The surface covered here is a shallow, mixed patch on a small bacterial protein, the Mor transcription activator domain-containing protein. Several of its helices and the loops between them contribute, bringing small nonpolar side chains, a few aromatic ones and a scatter of lysines. The binder is a 63-residue minibinder that lays its first helix across this patch, while the end of its third helix reaches the edge.

Target sequence: MQAEKKSDFSKKHPKEAVPDATIRAEIEKRLKGKDKLPCAVAFAIAKDIRRLPKEVGNTADLLGIHLSKCQLGLFGYLPEKKIVAPAGHVDGALREAILGALRDGRLPCEAAWSIAEALEISKMTVSAACDTMKIKITACQLGAF

Starting design: QIPEDDFEDLFLWYVMNYNVSDQEAKRLEALARRAMRTRGRGLSPEERQQLEEFLRAYEIWRQ

Predicted complex (target, then binder):
């Protein structure tokens, strides 16, 4: 049944989709009147109330709240939407980690985070390497891409 | 030098982006707040380097 697929939310969003009240309250509390929800704050909410990051991202979408300050530098920064500069050189260990984690030739967001932690480098450093290697990052854990 | 409203969000962003342990995060937060109170006076060379890295991250983050 197409209703359970997540490949096309715009066609399958039920009319009865209502923002989760607990997640909404946390989002509104942490926004403090600002208009965009930073990625790191969304993850902190998810952790604090023991919900999946995707649930927080979906709730923000239902509330019309844009996500910002992507940990990989891919969205949510002012007029320079992509603030990650291409890496001049990609270390061999980093290159191999990226290549080994590809799914359909693209690197999932979660995998990029795992690589950063394992190699003890910043998440934006992984993103910069992907830019140099012309590898697209996909599957935002919050659903923004 | 960093507005308080921005500090909390920037700090969370930085800790997550650079995989800073909870213990290191406490030290960095104390350093950054002390540096703001003292306007950067009395920092060791190591503390100054760490603060400069954090401030460079702020310039990226605020974009």
């Amino acid at each position: 049944m197409q209703a359970e697929k997540k490949s096309d939310f715009s066609k399958k969003h039920p009319k009865e989709a209502v923002p989760d009240a607990t997640i909404r309250a946390e989002i509104e509390k942490r926004l403090k009147g600002k208009d965009k929800l930073p990625c790191a704050v969304a993850f902190a909410i998810a952790k604090d109330i023991r919900r999946l990051p995707k649930e927080v991202g979906n709730t923000a979408d239902l509330l019309g709240i844009h996500l910002s300050k992507c940990q990989l530098g891919l969205f949510g920064y002012l007029p320079e939407k992509k603030i990650v500069a291409p890496a001049g050189h990609v270390d061999g260990a980093l290159r191999e980690a990226i290549l080994g984690a590809l799914r359909d030739g693209r690197l999932p967001c979660e995998a990029a985070w795992s690589i950063a932690e394992a190699l003890e480098i910043s998440k934006m450093t992984v993103s910069a390497a992907c830019d140099t290697m012309k590898i697209k990052i996909t599957a935002c854990q919050l659903g923004a891409f | 030098q960093i507005p308080e409203d921005d500090f909390e969000d920037l700090f969370l962003w930085y800790v997550m982006n650079y995989n800073v342990s909870d213990q290191e995060a406490k030290r960095l937060e104390a350093l950054a707040r002390r540096a703001m109170r003292t306007r950067g006076r009395g920092l060791s060379p190591e503390e100054r380097q760490q603060l400069e890295e954090f401030l460079r991250a702020y310039e990226i983050w605020r974009q």

On the target, A40, V41, F43 and A44 form a nonpolar strip with W113 nearby. K32, K34 and K47 supply positive charge, and Q71, Y77, E117, S122, K123 and M124 offer polar and mixed contacts. In the starting design, binder residues E8 and D9 form salt bridges with K32 and K34, L12 and M16 pack on the nonpolar strip, and W13 hydrogen-bonds to Y77. N17 and N19, at the end of helix 1 and just beyond it, hydrogen-bond to the target around Q71, I121 and K123, and W61 packs on K69. Every structure and every binding effect described here is computed from models, not measured, and should be read as a prediction. Each design is compared with the baseline, meaning the best design so far.

The first design combines M16Q, E24A and L55E. With M16Q + E24A + L55E, the binder is predicted to bind the target more tightly, by a plain margin. M16, in helix 1, packs on A40, F43, Q71 and W113. Q16 gives up F43, keeps the other three and adds a hydrogen bond to Q71, while its backbone still bonds to K123. W13 also gains packing and hydrogen bonds at Q71. Residues 24 and 55 touch no target residue before or after. A polar side chain plausibly suits Q71, but the contacts do not show which mutation brings the gain. All three are carried forward as the new baseline.

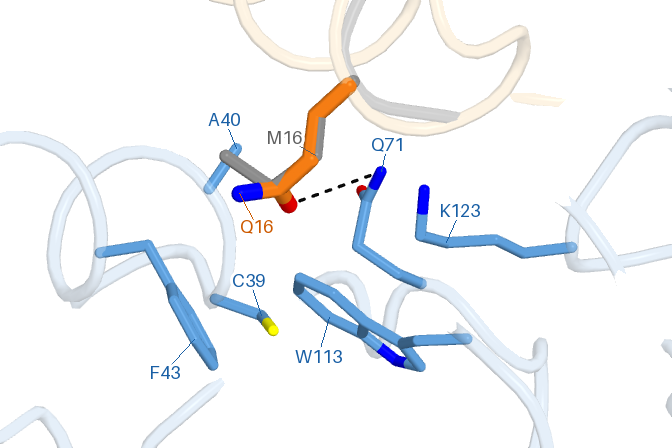
Close-up of M16Q, with the old side chain in gray, the new one in orange and target residues including A40, F43, Q71, W113 and K123 in blue. The close-ups each come from a single predicted structure, whose polar contacts are dashed; only those that persist from model to model count as bonds in the text.

The next design carries Q16A, N19G and R62E. The Q16A + N19G + R62E variant shows far poorer binding in the predictions. Q16 packs on A40, Q71 and W113, and A16 keeps only the backbone hydrogen bond to K123. N19, in the loop after helix 1, hydrogen-bonds to K123 and to the backbone of A116 and I121 and packs on E117; G19 does none of this. Residue 62 only grazes K69 in either form. The likely reason is the loss of side chains at 16 and 19, which a new salt bridge from D6 to K34 does not offset. The baseline stands.

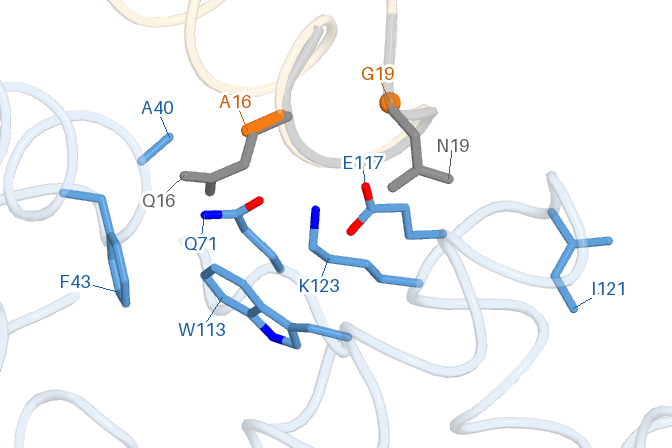
Close-up of Q16A and N19G, with target residues including A40, Q71, W113, E117, I121 and K123.

Three neighbors change together in N17D, Y18S and N19Y. N17D + Y18S + N19Y is, on the model's evidence, probably a worse binder, by a plain margin. N17's side chain hydrogen-bonds to the backbone of Q71, K123 and M124. D17 forms a salt bridge with K123 but loses the bonds to Q71 and M124. Y18 packs on S122, whereas S18 reaches nothing. Y19 keeps its hydrogen bonds to A116 and I121 and packs on E117 and E120, but gives up the one to K123. One attractive charge pair probably does not repay the wider loss of polar contacts. The baseline is unchanged.

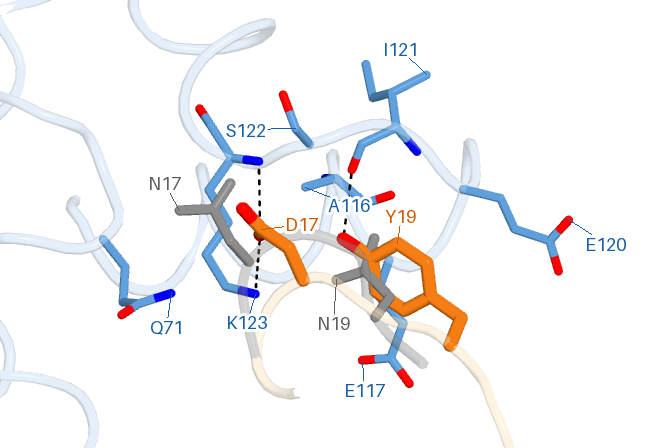
Close-up of N17D and N19Y, with target residues including Q71, A116, E117, I121, S122 and K123.

The following design brings in E8D, L12R and N19E. For E8D + L12R + N19E the predicted change in affinity is a large loss. In the baseline, E8 pairs with K32, L12 packs on A40, V41 and A44, and N19 holds the loop contacts around E117 and K123. The model cannot settle the variant on this surface with confidence, so the new side chains have no contacts to interpret. A plausible contributor is R12, which would set a positive charge against a nonpolar strip, although three mutations share the result. None is kept.

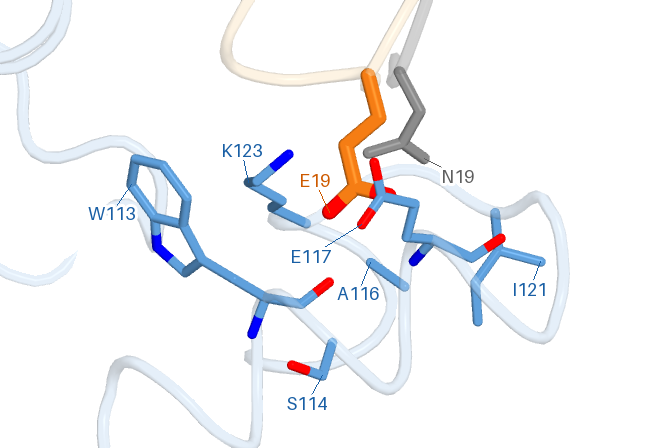
Close-up of N19E, with the variant laid onto the earlier design's pose, near target residues including W113, A116, E117, I121 and K123.

N17E and Y18D come next, side by side at the end of helix 1. With N17E + Y18D, the binder is predicted to bind the target far less tightly. E17 hydrogen-bonds to S122 and to the backbone of M124, and packs on M124, but its side chain no longer bonds to the backbone of Q71 or K123. D18 scarcely reaches S122, where Y18 packs. Elsewhere, Q16 loses its packing on Q71 and L12 its packing on A40. The longer, charged E17 is probably a poor stand-in for the compact, neutral N17, though Y18D may share the blame. The baseline holds.

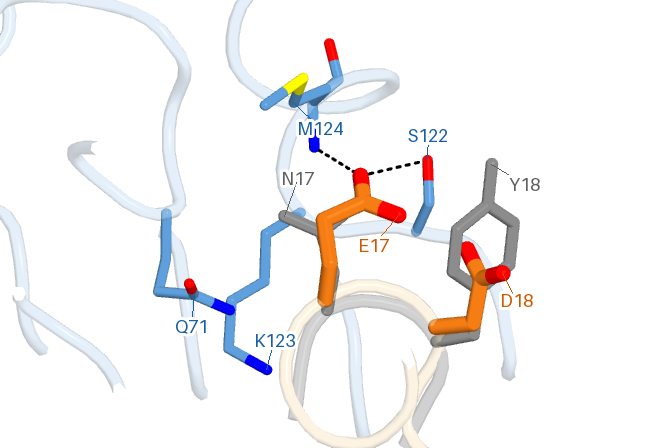
Close-up of N17E and Y18D, with target residues Q71, S122, K123 and M124.

Two helix 1 residues that face the target change in W13N and Q16F. The W13N + Q16F variant shows far poorer binding, as modeled. W13 packs on Q71, hydrogen-bonds to Q71 and Y77, and adds a backbone hydrogen bond to Q71; N13 keeps only a hydrogen bond to Q71. F16 packs on A40, F43 and W113 and retains the backbone bond to K123, but loses its contacts with Q71. The small N13 probably cannot replace the broad aromatic surface of W13, although the pair does not separate its effect from that of Q16F. The baseline remains.

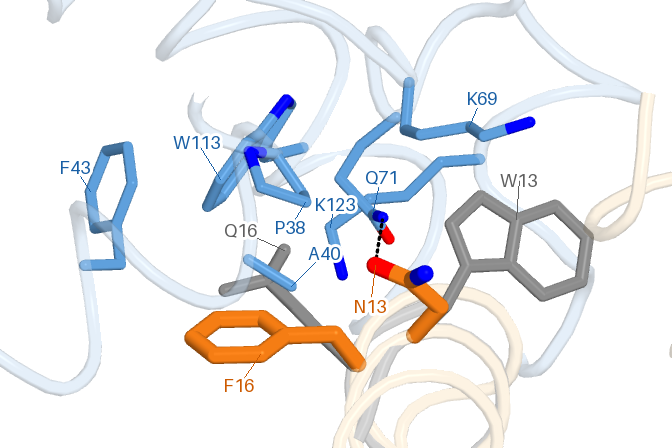
Close-up of W13N and Q16F, with target residues including A40, F43, Q71, W113 and K123.

Another design joins L12I and W13Y in helix 1 to W61Q near the end of helix 3. L12I + W13Y + W61Q is probably a much worse binder, according to the predictions. In the baseline, L12 packs on A40, V41 and A44, W13 engages Q71 and Y77, and W61 packs on K69 while its backbone hydrogen-bonds to the same lysine. With all three changed, no reliable placement of the binder emerges, and the new contacts stay unknown. Less aromatic surface at 13 and 61 is a reasonable suspect, but the mutations cannot be told apart. The baseline does not move.

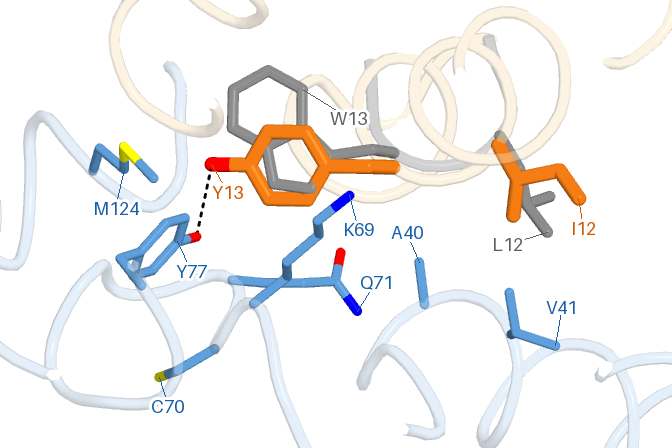
Close-up of L12I and W13Y, with target residues including A40, V41, Q71, Y77 and M124.

E8I and N17D form the next pair. For E8I + N17D the predicted change in affinity is a large loss. E8 sits near the start of helix 1 and forms a salt bridge with K32, which an uncharged isoleucine cannot do. N17 makes its hydrogen bonds to the backbone of Q71, K123 and M124 at the other end of the helix. The predicted position of this variant is too uncertain to give contacts for I8 or D17. Loss of the charge pair probably contributes, but its share cannot be separated from that of N17D. The baseline is retained.

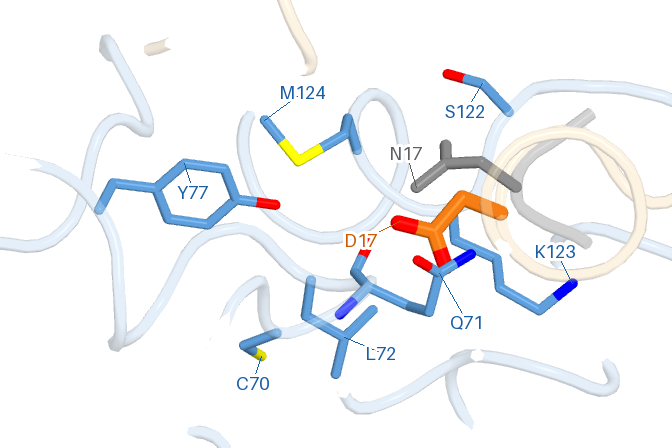
Close-up of N17D, with the variant laid onto the earlier design's pose, near target residues including Q71, Y77, S122, K123 and M124.

The mutations Q16M, Y18H and I60V are tried together. With Q16M + Y18H + I60V, the binder is predicted to bind the target about as tightly as before. M16 regains packing on F43 and keeps A40, Q71 and W113, but lacks Q16's hydrogen bond to Q71. H18 still packs on S122, as Y18 does. V60, in helix 3, brushes Y77 and I83 much as I60 does, without reaching M124. W13 loses side-chain contacts with Q71 while N17 gains hydrogen bonds there, so gains and losses may roughly cancel. The mutations are not carried forward.

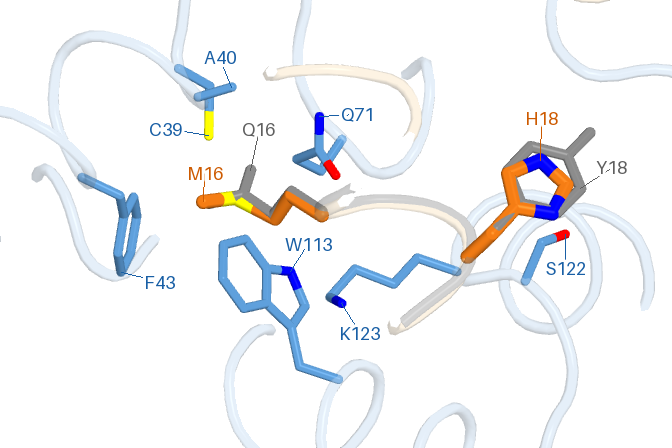
Close-up of Q16M and Y18H, with target residues including A40, F43, Q71, W113, S122 and K123.

Two positions in the first half of helix 1 change in E8H and L12R. The E8H + L12R variant shows far poorer binding in the predictions. E8 pairs with K32 in the baseline, and L12 packs on A40, V41 and A44. The variant finds no dependable position on the target, so what H8 and R12 would touch is not known. The likely problem is charge: E8H removes a negative partner for K32, and L12R brings a positive group to a nonpolar strip. Which matters more remains open. The baseline is kept.

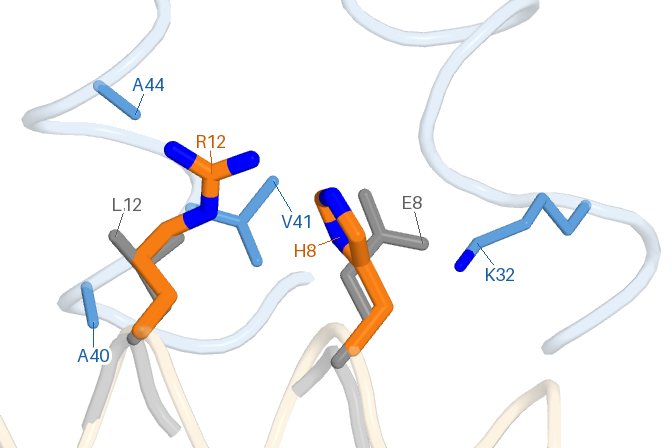
Close-up of E8H and L12R, with target residues K32, A40, V41 and A44.

W13Y, Q16F and N17A alter the center of helix 1. W13Y + Q16F + N17A is probably a much worse binder, the model suggests. The baseline residues engage Q71 from several sides: W13 packs and hydrogen-bonds there, Q16 does likewise, and N17 bonds to its backbone as well as to that of K123 and M124. The model gives no trustworthy placement for the variant. A17 has no polar side chain with which to remake N17's hydrogen bonds, which is probably part of the loss, but three mutations act at once. The baseline persists.

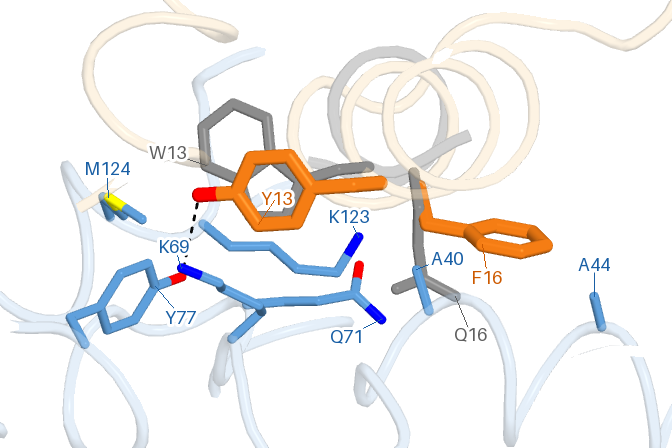
Close-up of W13Y and Q16F, with target residues including A40, Q71, Y77, K123 and M124.

The next combination is Q16M, Y18Q and L51V. For Q16M + Y18Q + L51V the prediction is parity in affinity. M16 again packs on F43 along with A40, Q71 and W113, and loses the hydrogen bond to Q71. Q18 only skims S122, where Y18 packs. Residue 51, in helix 3, touches no target residue in either form. W13 shifts its packing from Q71 to M124, and D22 gains a salt bridge with K47. These modest exchanges probably balance. The baseline keeps Q16, Y18 and L51.

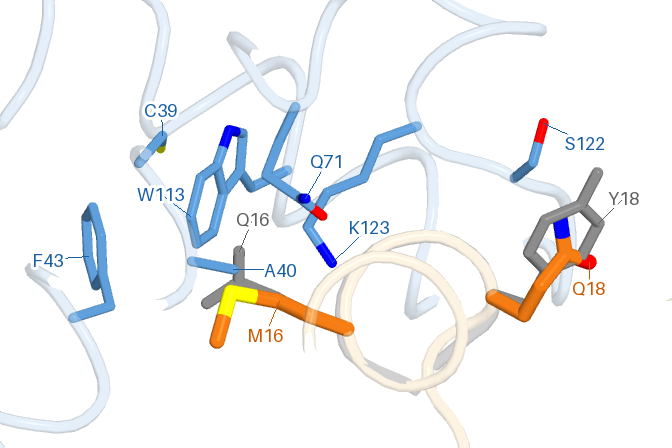
Close-up of Q16M and Y18Q, with target residues including A40, F43, Q71, W113, S122 and K123.

Y18Q and L51V are also tested without a change at 16. With Y18Q + L51V, the binder is predicted to bind the target about as tightly as the baseline. Q18 makes only slight contact with S122, and V51 makes none with the target. N17 trades hydrogen bonds to the backbone of K123 and M124 for additional ones to Q71, and W13 gains packing on M124. The packing of Y18 on S122 therefore seems to add little in this setting. Neither mutation is adopted.

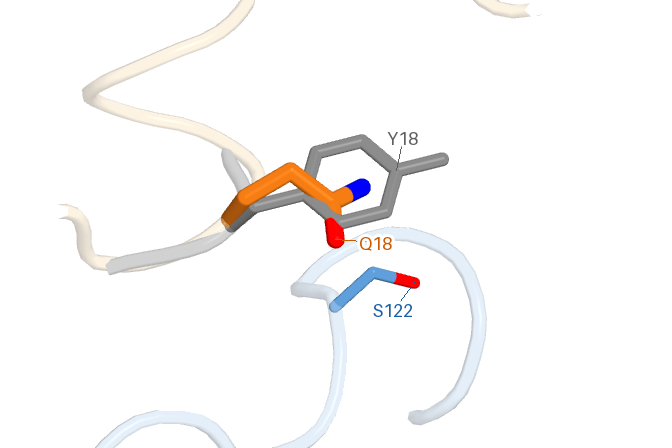
Close-up of Y18Q, with target residue S122.

L10Y in helix 1 and R56K in helix 3 make up the following design. The L10Y + R56K variant shows better binding, by prediction, and the margin is plain. Neither position touches the target before or after, and the one recorded shift at the interface is a loss, as L12 slackens its packing on A40 and A44. The contacts therefore do not explain the gain, nor do they say which mutation is responsible. Both are carried forward, and the baseline now has Y10 and K56 as well as Q16, A24 and E55.

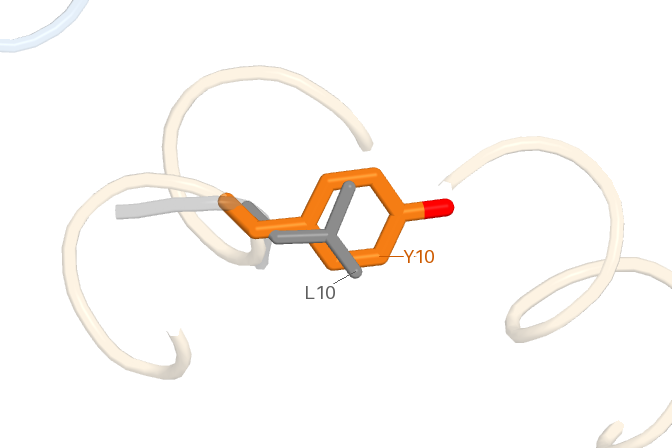
Close-up of L10Y, with no target residue close enough to be drawn.

On this baseline, L12G, N17S and N19E are introduced. L12G + N17S + N19E is probably a much worse binder, as computed. L12 now makes only light contact with A40, V41 and A44, while N17 and N19 keep their hydrogen bonds around Q71, A116, I121 and K123. The variant has no well-defined predicted position, so its contacts cannot be listed. Disturbing both asparagines is a likely cause, and E19 would also bring negative charge near E117, but the parts are not separated. The baseline is unaltered.

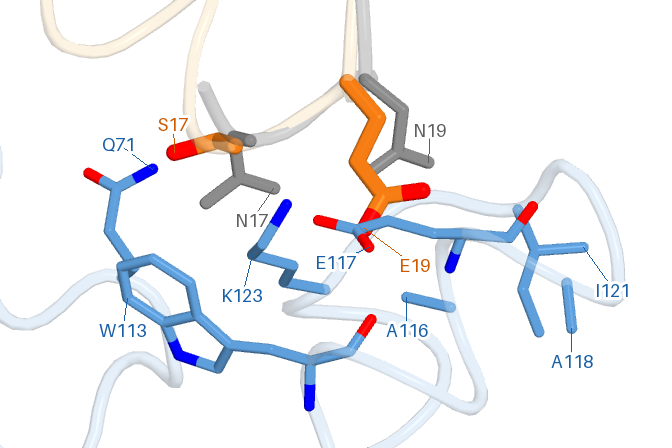
Close-up of N17S and N19E, with the variant laid onto the earlier design's pose, near target residues including Q71, A116, E117, I121 and K123.

F11L and D22E follow, one in helix 1 and one in helix 2. For F11L + D22E the prediction is parity in affinity. Neither F11 nor L11 touches the target. D22 forms a salt bridge with K47, and E22 forms the same one, while L12 recovers some packing on A44. Keeping the negative charge at 22 probably preserves that contact. The baseline still carries F11 and D22.

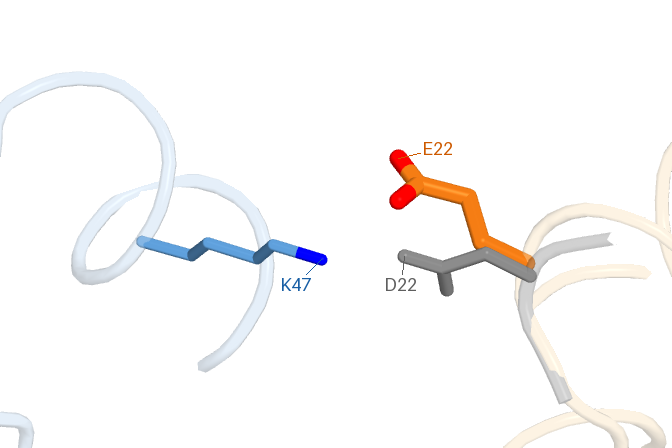
Close-up of D22E, with target residue K47.

Q16M returns in the company of L51V alone. With Q16M + L51V, the binder is predicted to bind the target about equally tightly. In the current baseline, Q16 packs on A40, Q71 and W113 without a side-chain hydrogen bond to Q71. M16 keeps that packing and adds F43, and its backbone still bonds to K123. W13 loses contacts with Q71 as N17 gains them. Position 16 probably accepts either a polar or a nonpolar side chain of this length. Q16 and L51 stay.

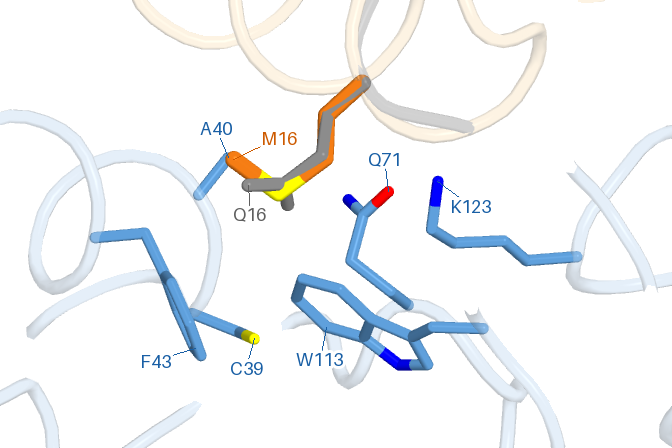
Close-up of Q16M, with target residues including A40, F43, Q71, W113 and K123.

V15A, V20L and E47Q lie away from the target. The V15A + V20L + E47Q variant shows essentially unchanged binding in the predictions. None of the three positions, in helix 1, the following loop and helix 3, contacts the target in either form, and no contact elsewhere changes. The result fits that absence, and the baseline is left as it is.

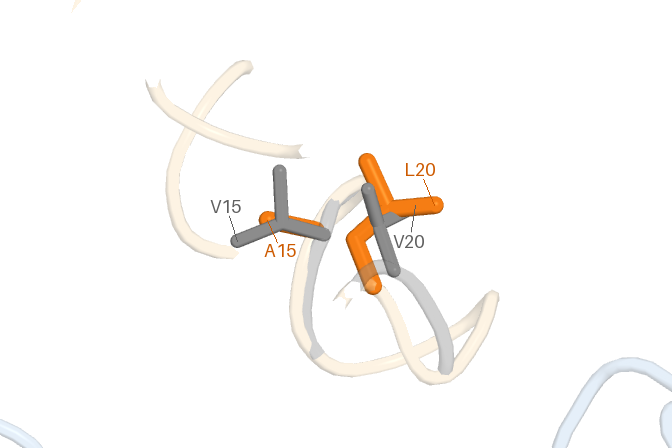
Close-up of V15A and V20L, with no target residue close enough to be drawn.

The best design overall is therefore the starting sequence with L10Y, M16Q, E24A, L55E and R56K, and it is predicted to bind far better than the start.

Final design: QIPEDDFEDYFLWYVQNYNVSDQAAKRLEALARRAMRTRGRGLSPEERQQLEEFEKAYEIWRQ

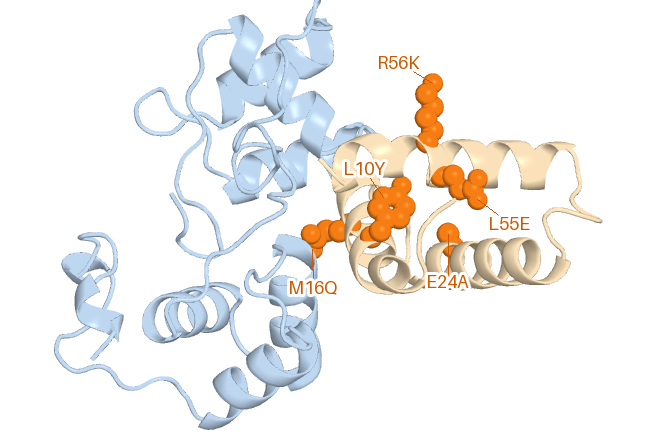
The whole final complex, with the target in pale blue, the binder in pale orange and the side chains that differ from the start as orange spheres.

Taken together, the predictions favor a binder whose first helix matches a surface of mixed character. Near its start, negative side chains suit the target's lysines: E8 faces K32 and D9 faces K34, and every design that replaces E8 fares far worse, though always with another contact residue changed. At 12, a nonpolar side chain suits A40, V41 and A44, and arginine looks especially risky. At 13, the predictions favor tryptophan beside Q71 and Y77; both asparagine and tyrosine appear in much weaker designs, never alone. Position 16 is more forgiving, since glutamine and methionine perform alike in later comparisons, while alanine and phenylalanine occur only in losing combinations.

N17 and N19 look like the residues to protect. Their compact, neutral, polar side chains bond to the target's backbone around Q71, A116, I121, K123 and M124, and every design that alters either one is predicted to be worse, although none isolates a single mutation. Y18 tolerates histidine or glutamine. At 22, either acidic residue serves K47. W61 is best left on K69, on the thinner evidence of one combined change. Away from the interface, many mutations appear neutral, yet L10Y + R56K coincides with a gain that the contacts leave unexplained, so such positions merit testing too. What to avoid is positive charge against the nonpolar strip, loss of the negative charge facing the lysines, and simultaneous changes to the residues that hold Q71 and K123.